Reading a minibinder interface, change by change

The target is an HTH hxlR-type domain-containing protein from unclassified Acidobacteriota, or possibly one domain of it: MSDLKEAEIKTLRIACQALGRKWTFQVLGELCRQPLRFNELQQRLPWISGRSLGRVLHHLENAGVIDRRVNDNRPPNVIYSIPTGDVLLREIIGLLARWGSQRSGKLAPPGKVPGEDNRR

The starting design is an 86-residue minibinder: SEAEEFLEEHLDKIEKYAGKAFREKMKRATSLDEAFDVLLDVGSEVFKKDAEDGDEDDEEIEEVYFAINTLKIVLLVMKVREERSQ

Backbone model:
């Protein structure tokens, strides 16, 4: 196991407070692909109720993870997005999505190394 | 150590909800990929129960989601460090 220093544990706790809420990774995964309206997020994530989606979006906005903006359309639309300058967050979400995708195959999918005993 | 206590805190929350089978699978995991797969499987199990119950104010299940997501982040950090060491 990696050595995690006390300061690293504090930082991880802060990051997890921002990112650990129910539905966070699913919502951020969609927003990594493009900015989306509330209804567009619902369409892509139909198993999440409007109440739950609203709560996770509110939390992520308050934590500074996403932006909520009103566009110039007529009538104006509310758009949710990950800030374009947040390269690290986008990389984290992308890695989690790729890692999850690689594991969703039940048989030895292409490119996977079968589990080996790497214990001492 | 503090890292072990941090991990155990979240493993305990998941085990309380998902049962000892989760803990046994985590103990048998021999790689970060295998541990991540265990988290994906328990996440799917939690999702199915959550969808059946429909109680959006269930604090216990909210804590379980939080624990699963926390451990995914930790495993990602370990995975990135492992790849940099290669």
């Amino acid at each position: 196991m990696s050595d995690l220093k006390e300061a690293e544990i504090k930082t991880l706790r802060i990051a997890c407070q921002a990112l650990g809420r129910k539905w966070t990774f699913q919502v951020l995964g969609e927003l990594c692909r493009q900015p989306l309206r509330f209804n567009e997020l619902q369409q892509r994530l139909p198993w999440i109720s409007g109440r739950s989606l609203g709560r996770v979006l509110h939390h992520l906005e308050n934590a500074g993870v996403i932006d909520r903006r009103v566009n110039d359309n007529r009538p104006p639309n509310v758009i949710y997005s990950i800030p374009t300058g947040d390269v690290l967050l986008r990389e984290i979400i992308g890695l989690l999505a790729r890692w999850g995708s690689q594991r969703s195959g039940k048989l030895a999918p292409p490119g996977k190394v079968p589990g080996e005993d790497n214990r001492r | 150590s503090e890292a072990e206590e941090f991990l155990e805190e979240h493993l305990d929350k998941i085990e309380k909800y998902a049962g000892k089978a989760f803990r046994e699978k985590m103990k048998r995991a021999t790689s970060l990929d295998e541990a991540f797969d265990v988290l994906l499987d328990v996440g799917s199990e939690v999702f199915k129960k959550d969808a059946e119950d429909g109680d959006e104010d269930d604090e216990e299940i909210e804590e379980v989601y939080f624990a699963i997501n926390t451990l995914k982040i930790v495993l990602l950090v370990m995975k990135v460090r492992e790849e940099r060491s290669q």

The site combines hydrophobic helix surfaces (the target's C16, L19, F25, I92, L95, L96 and W99) with charged and aromatic residues (its K22, W23, W47, R51, R55 and R103). The binder meets it mainly through helices 3 and 4 and the loop between them. Nothing here is measured in a lab: the structures and the effect of every change are computed. Each variant is built on the best design so far and compared with it.

Would the E56→N + I73→S variant be a stronger or a weaker candidate for binding? Much weaker, the prediction says. In the binder's loop, E56 hydrogen-bonds to the target's S49 and R55 backbone and lies against R51; asparagine swaps all this for one backbone hydrogen bond with the target's K22. On helix 4, I73 rests on the target's C16, L19 and F25, a greasy patch that small, polar serine only grazes. Either loss could matter, and the starting design stays.

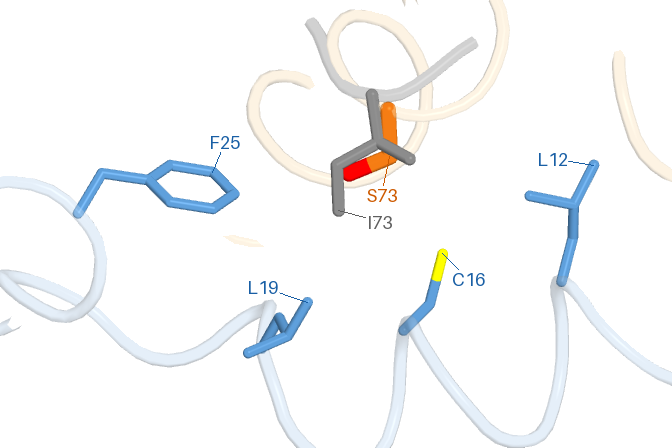
I73→S near the target's L12, C16, L19 and F25, with the old side chain gray, the new one orange and target residues blue. The close-ups each come from a single predicted structure, whose polar contacts are dashed; the text follows the consensus of the predictions, so the two can differ.

Does D50→E + E56→Y strengthen the binder's hold on the target? No, predicted binding gets weaker. Position 50 on helix 3 keeps its salt bridge to the target's K22, but tyrosine at 56 finds no lasting contact. Removing an acid from beside the target's arginines is the likelier cost.

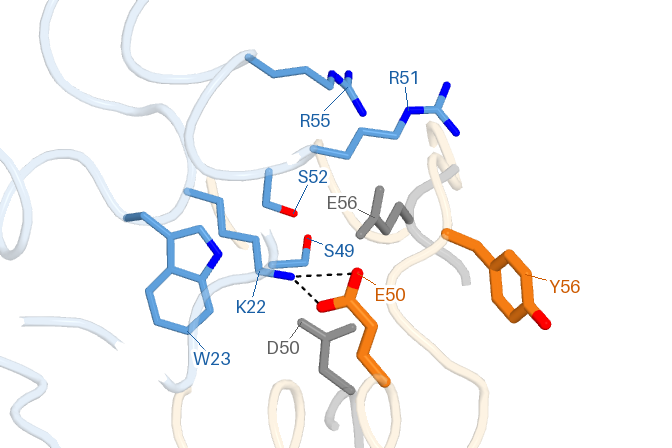
D50→E and E56→Y with the target's K22, S49, R51 and R55.

Is the R28→M + F47→L variant worth pursuing? No, it is expected to bind worse. Position 28 on helix 2 has no steady contact either way. On helix 3, F47 spans the target's W23 and W47, while leucine reaches only W23, so the uncovered tryptophan may explain the decline.

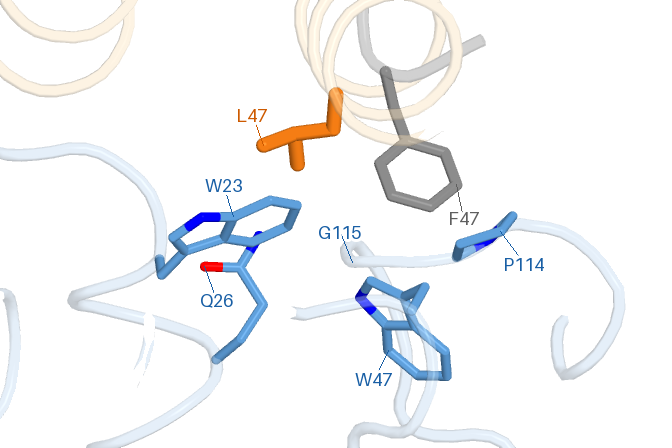
F47→L beside the target's W23 and W47.

Would Y65→F + K72→F count as affinity maturation? No, it sharply erodes predicted affinity. Both sit on helix 4. Position 65 still lies against the target's K22, but the new ring at 72 turns from the target's F25 to L96 and W99. The binder's F36 loses L96, and its D33 loses a hydrogen bond to W99, suggesting that the ring intrudes on occupied space.

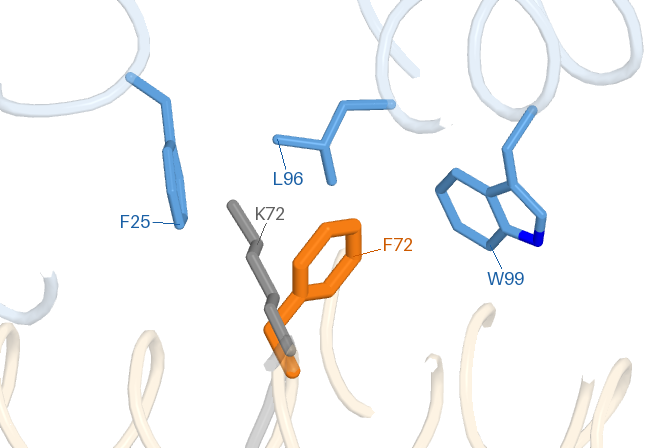
K72→F among the target's F25, L96 and W99.

Might I73→L + R81→K make this a weaker binder? Not weaker; stronger, in fact, as modelled. Leucine gives up the target's C16 but stays on L19 and F25. Further along helix 4, lysine keeps the salt bridge to the target's E8, packs against it and adds a hydrogen bond to the D3 backbone. The binder's M78 also reaches the target's L4. A snugger fit at this end may help, though neither change is tested alone. Both are carried forward.

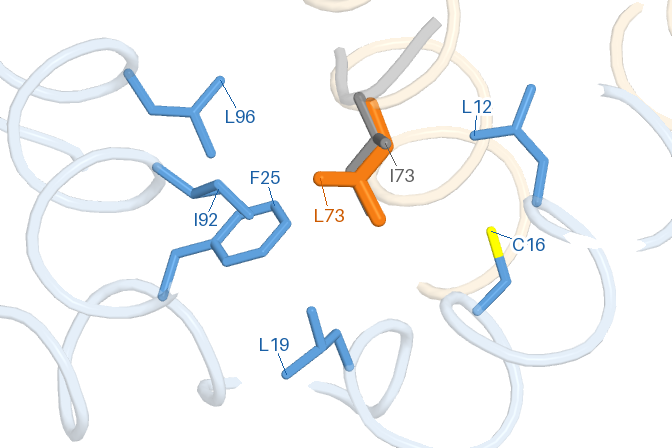
I73→L with the target's C16, L19 and F25.

Would Y65→I + F66→D give a stronger or a weaker candidate? Far weaker, by prediction. Isoleucine still touches the target's K22. F66 on helix 4 covers the target's C16 and G20, whereas aspartate moves to R21 and the K22 backbone. A new hydrogen bond seems a poor trade for a flat ring over the exposed surface beside a glycine.

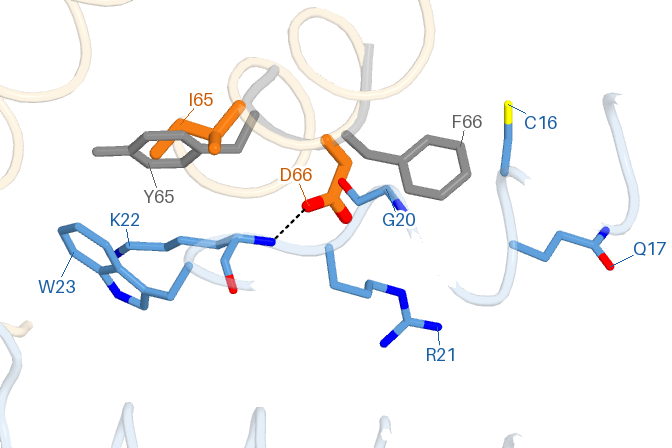
Y65→I and F66→D with the target's C16, G20, R21 and K22.

Does S44→A + Y65→I tighten the hold? No, computed binding weakens. Position 44 on helix 3 only brushes the target before and after, and 65 keeps its contact with the target's K22, so the contacts offer little explanation. Y65→I also appears in the previous variant, whose steeper fall points to F66→D.

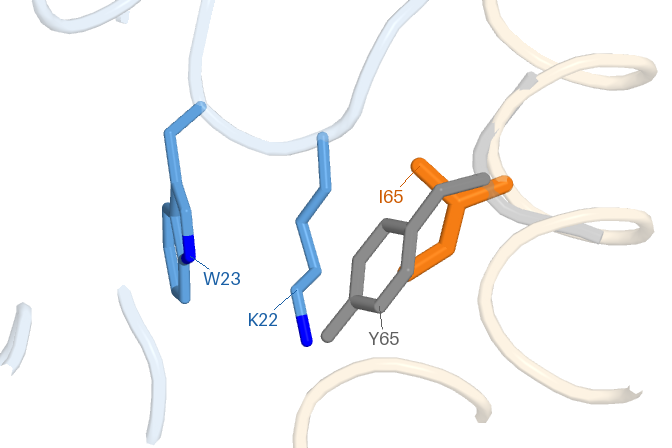
Y65→I beside the target's K22 and W23.

Is L73→M + L76→K worth pursuing for binding? No, it is predicted to bind far worse, and the model cannot place it with confidence. L73 had covered the target's L19 and F25, and L76, a turn further along helix 4, had nestled among I92, L95, L96 and W99. Burying a charge there is probably costly, though methionine may contribute.

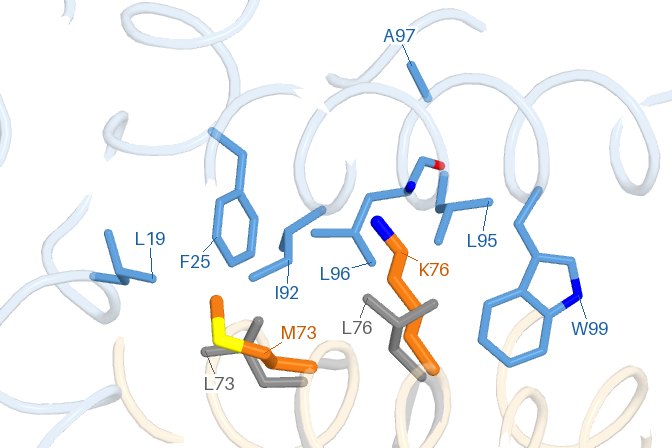
L73→M and L76→K laid onto the earlier design's pose, near the target's L19, F25, I92, L95, L96 and W99.

Would K72→H + L75→I be considered affinity-maturing? No, predicted affinity drops steeply. Histidine loses the contact that lysine makes with the target's F25. Isoleucine, branched closer to the backbone of helix 4, hardly reaches the target's W99, and the binder's L32 lets go of that ring too. Reach and shape appear to matter at these positions.

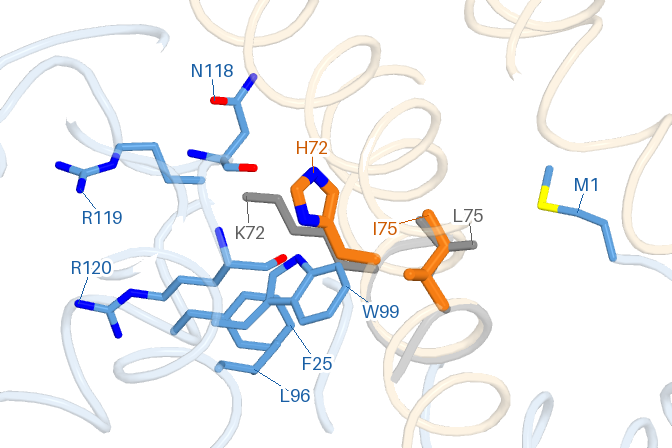
K72→H and L75→I with the target's F25 and W99.

Could you tell me whether F47→T + A51→L weakens the binder? It does not; binding is predicted to be stronger. Threonine retains the target's W23 and releases W47, which is taken up by the new leucine, a turn along helix 3 where alanine had no steady contact. Each tryptophan now has its own partner, plausibly supplying what the F47→L variant lacked. The pair joins the best design so far.

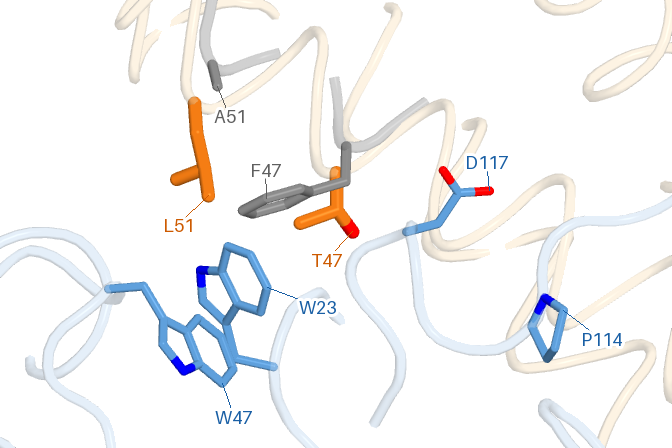
F47→T and A51→L against the target's W23 and W47.

Would the S44→A + M78→L variant be stronger or weaker? Neither; the prediction is about equivalent. In the current design S44 hydrogen-bonds to the backbone of the target's N118, which the alanine variant no longer does. On helix 4, leucine at 78 trades the target's M1 for D3 and keeps L4. These contacts with the target's chain ends seem adaptable, but the changes are not kept.

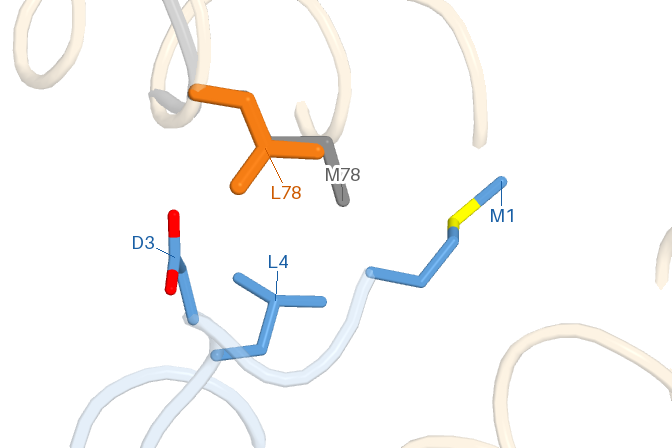
M78→L near the target's M1, D3 and L4.

Does F66→Y + L75→W strengthen the grip? No, modelled binding gets weaker. Tyrosine covers the target's C16 and G20 as phenylalanine does. Tryptophan at 75, despite its size, scarcely meets the target's W99, and the neighboring binder residue L76 loses L96. Ill-fitting bulk is a plausible cause, though the added hydroxyl is not ruled out.

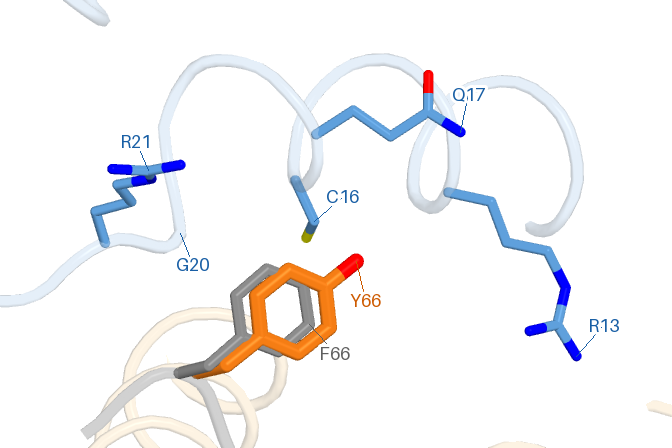
F66→Y over the target's C16 and G20.

Is the F36→L + E56→K variant worth following up? No, it is expected to bind much worse. F36 on helix 3 bridges the target's L96 and W99, and leucine keeps only W99. Lysine at 56 abandons the target's S49, R51 and R55, as might be expected of a positive charge near arginines. The binder's D55 picks up S49 and K22, apparently without making up the loss.

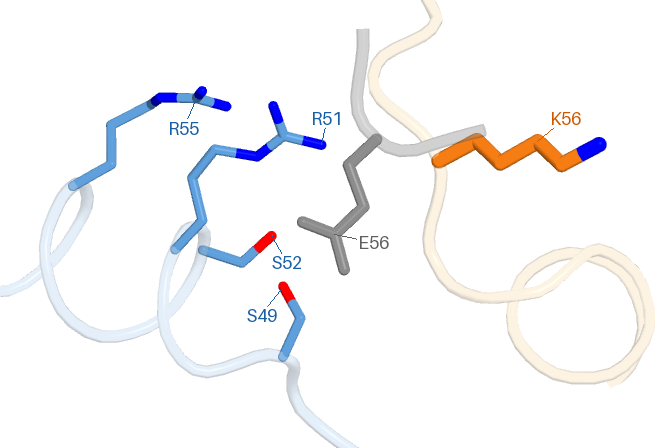
E56→K near the target's S49, R51 and R55.

Would Y65→D + F66→S mature affinity? No, computed affinity falls a long way. Aspartate forms a salt bridge with the target's K22, but the binder's E62 loses its own, so the bridge merely changes hands. Serine leaves the target's C16 and only skims G20, again suggesting that position 66 needs a broad nonpolar face.

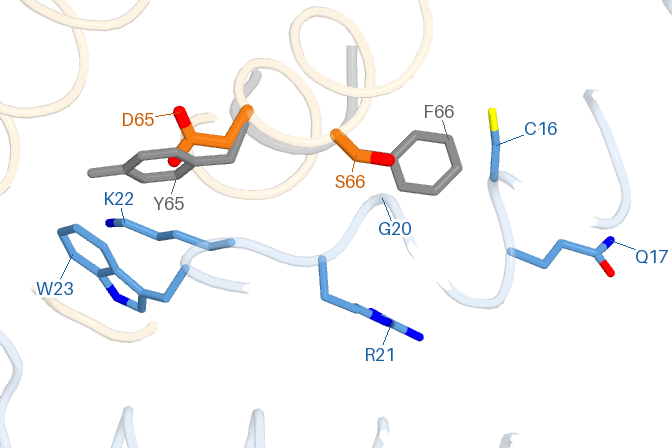
Y65→D and F66→S with the target's C16, G20 and K22.

I wonder whether E2→A + N69→Y makes a weaker binder? Yes, a far weaker one in the model. Alanine on helix 1 removes a like charge near the target's E6, which ought to be harmless. On helix 4, however, N69 hydrogen-bonds to the backbone of the target's G20 and R21. Tyrosine bonds to the W23 backbone instead and touches more residues, while the binder's K72 loses F25 and its L73 loses L19. The large ring probably unseats its neighbors.

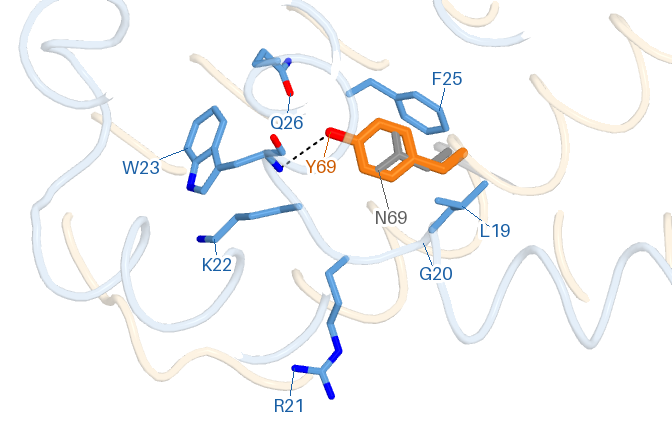
N69→Y among the target's G20, R21, K22, W23 and F25.

Would K72→R + K81→R be a stronger or a weaker candidate? Weaker, the prediction suggests. Both changes preserve charge, yet arginine at 72 leaves the target's F25 and just brushes L96. At 81 it keeps the bonds to the target's D3 and E8 but no longer packs against E8. Lysine's slimmer shape may fit better at one or both sites.

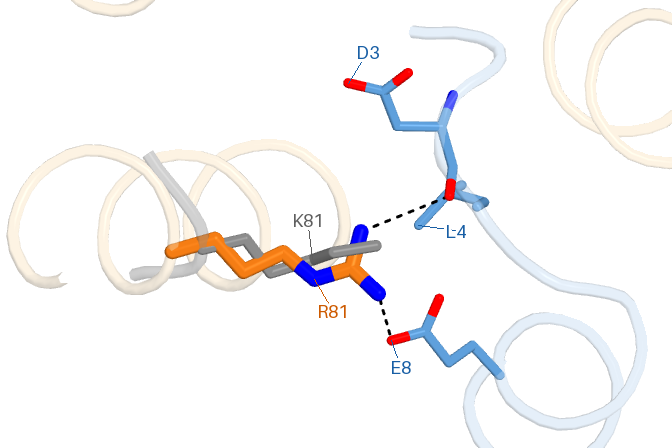
K81→R with the target's D3, L4 and E8.

Does F36→E + M78→L improve the hold on the target? No, predicted binding weakens. Glutamate stays on the target's W99 but loses L96, and the binder's D33 loses its hydrogen bond to W99. Leucine at 78 again meets the target's D3 and L4. Since M78→L was tolerated alongside S44→A, the charge on a hydrophobic surface is the likelier cause.

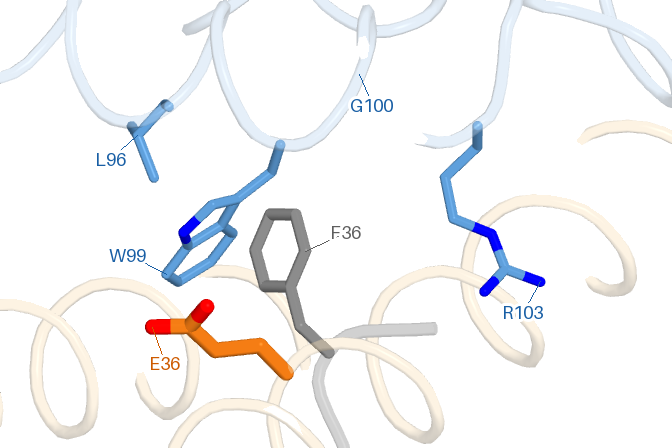
F36→E near the target's L96, W99 and R103.

Is N69→R + L73→A worth pursuing? No, it is predicted to bind far worse, with no reliable placement on the target. The variant removes both the asparagine that bonds to the target's G20 and R21 backbone and the leucine covering L19 and F25. Arginine may be too long and alanine too small, but their effects cannot be separated.

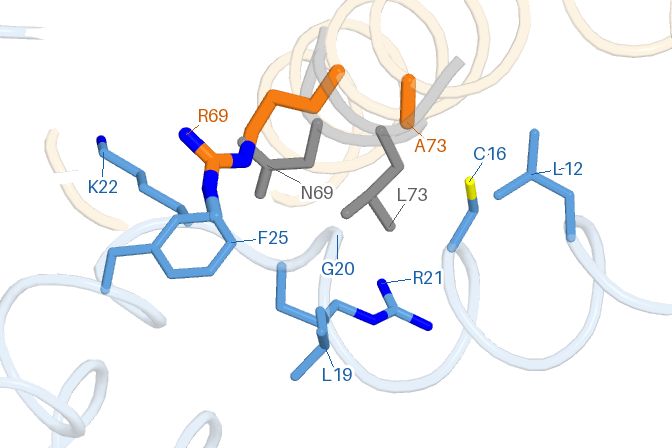
N69→R and L73→A with the target's L19, G20, R21 and F25.

Would L40→H + E56→L be an affinity-maturing change? No, it lowers modelled affinity. On helix 3, L40 only grazes the target's G100, while histidine lies against K106 and hydrogen-bonds to its backbone. Leucine at 56, though, exchanges the target's S49, R51 and R55 for a backbone bond to K22. The binder's K72 also loses the target's F25, and these losses seem to outweigh the new contacts.

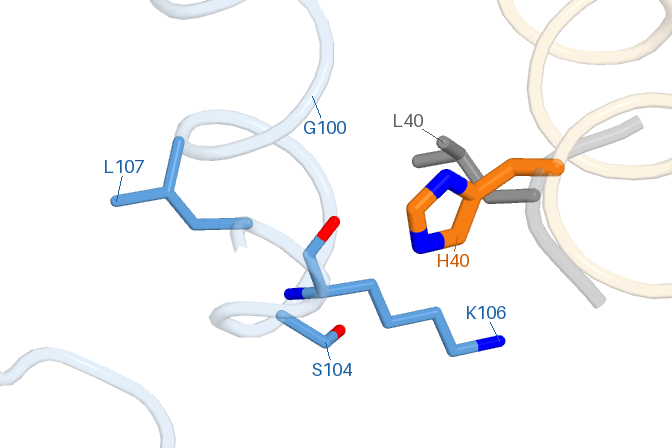
L40→H near the target's G100 and K106.

The best design overall carries F47→T + A51→L + I73→L + R81→K. It has a confidently modelled interface and is predicted to bind far better than the starting design: SEAEEFLEEHLDKIEKYAGKAFREKMKRATSLDEAFDVLLDVGSEVTKKDLEDGDEDDEEIEEVYFAINTLKLVLLVMKVKEERSQ

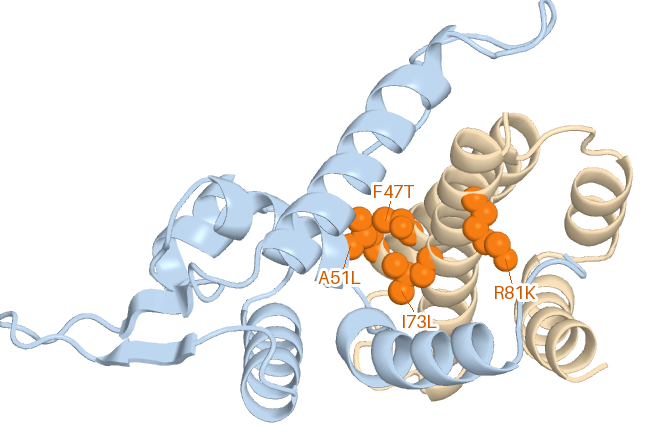
The final complex, with the target pale blue, the binder pale orange and the side chains that differ from the start as orange spheres.

What does this target want from a binder? Since the changes come in pairs, single-position lessons are inferences, but the predictions favor a closely fitted hydrophobic core. Binder leucines at 73, 75 and 76 cover the target's L19, F25, W99 and the I92/L95/L96 patch. Phenylalanine at 36 spans the target's L96 and W99, and another at 66 covers C16 and G20. The target's W23 and W47 both seem to need a partner, best supplied here by the binder's T47 and L51.

Around that core, the predictions favor a compact asparagine at binder position 69 for the target's G20 and R21 backbone, lysine at 72 against F25, and lysine at 81 beside D3 and E8. They also favor keeping the binder's E56 near the target's S49, R51 and R55, and its Y65 against K22. Positions 44 and 78 look more forgiving. The predictions disfavor charged or very small side chains in the core, bulky rings at 69, 72 or 75, and new contacts that displace well-fitted ones.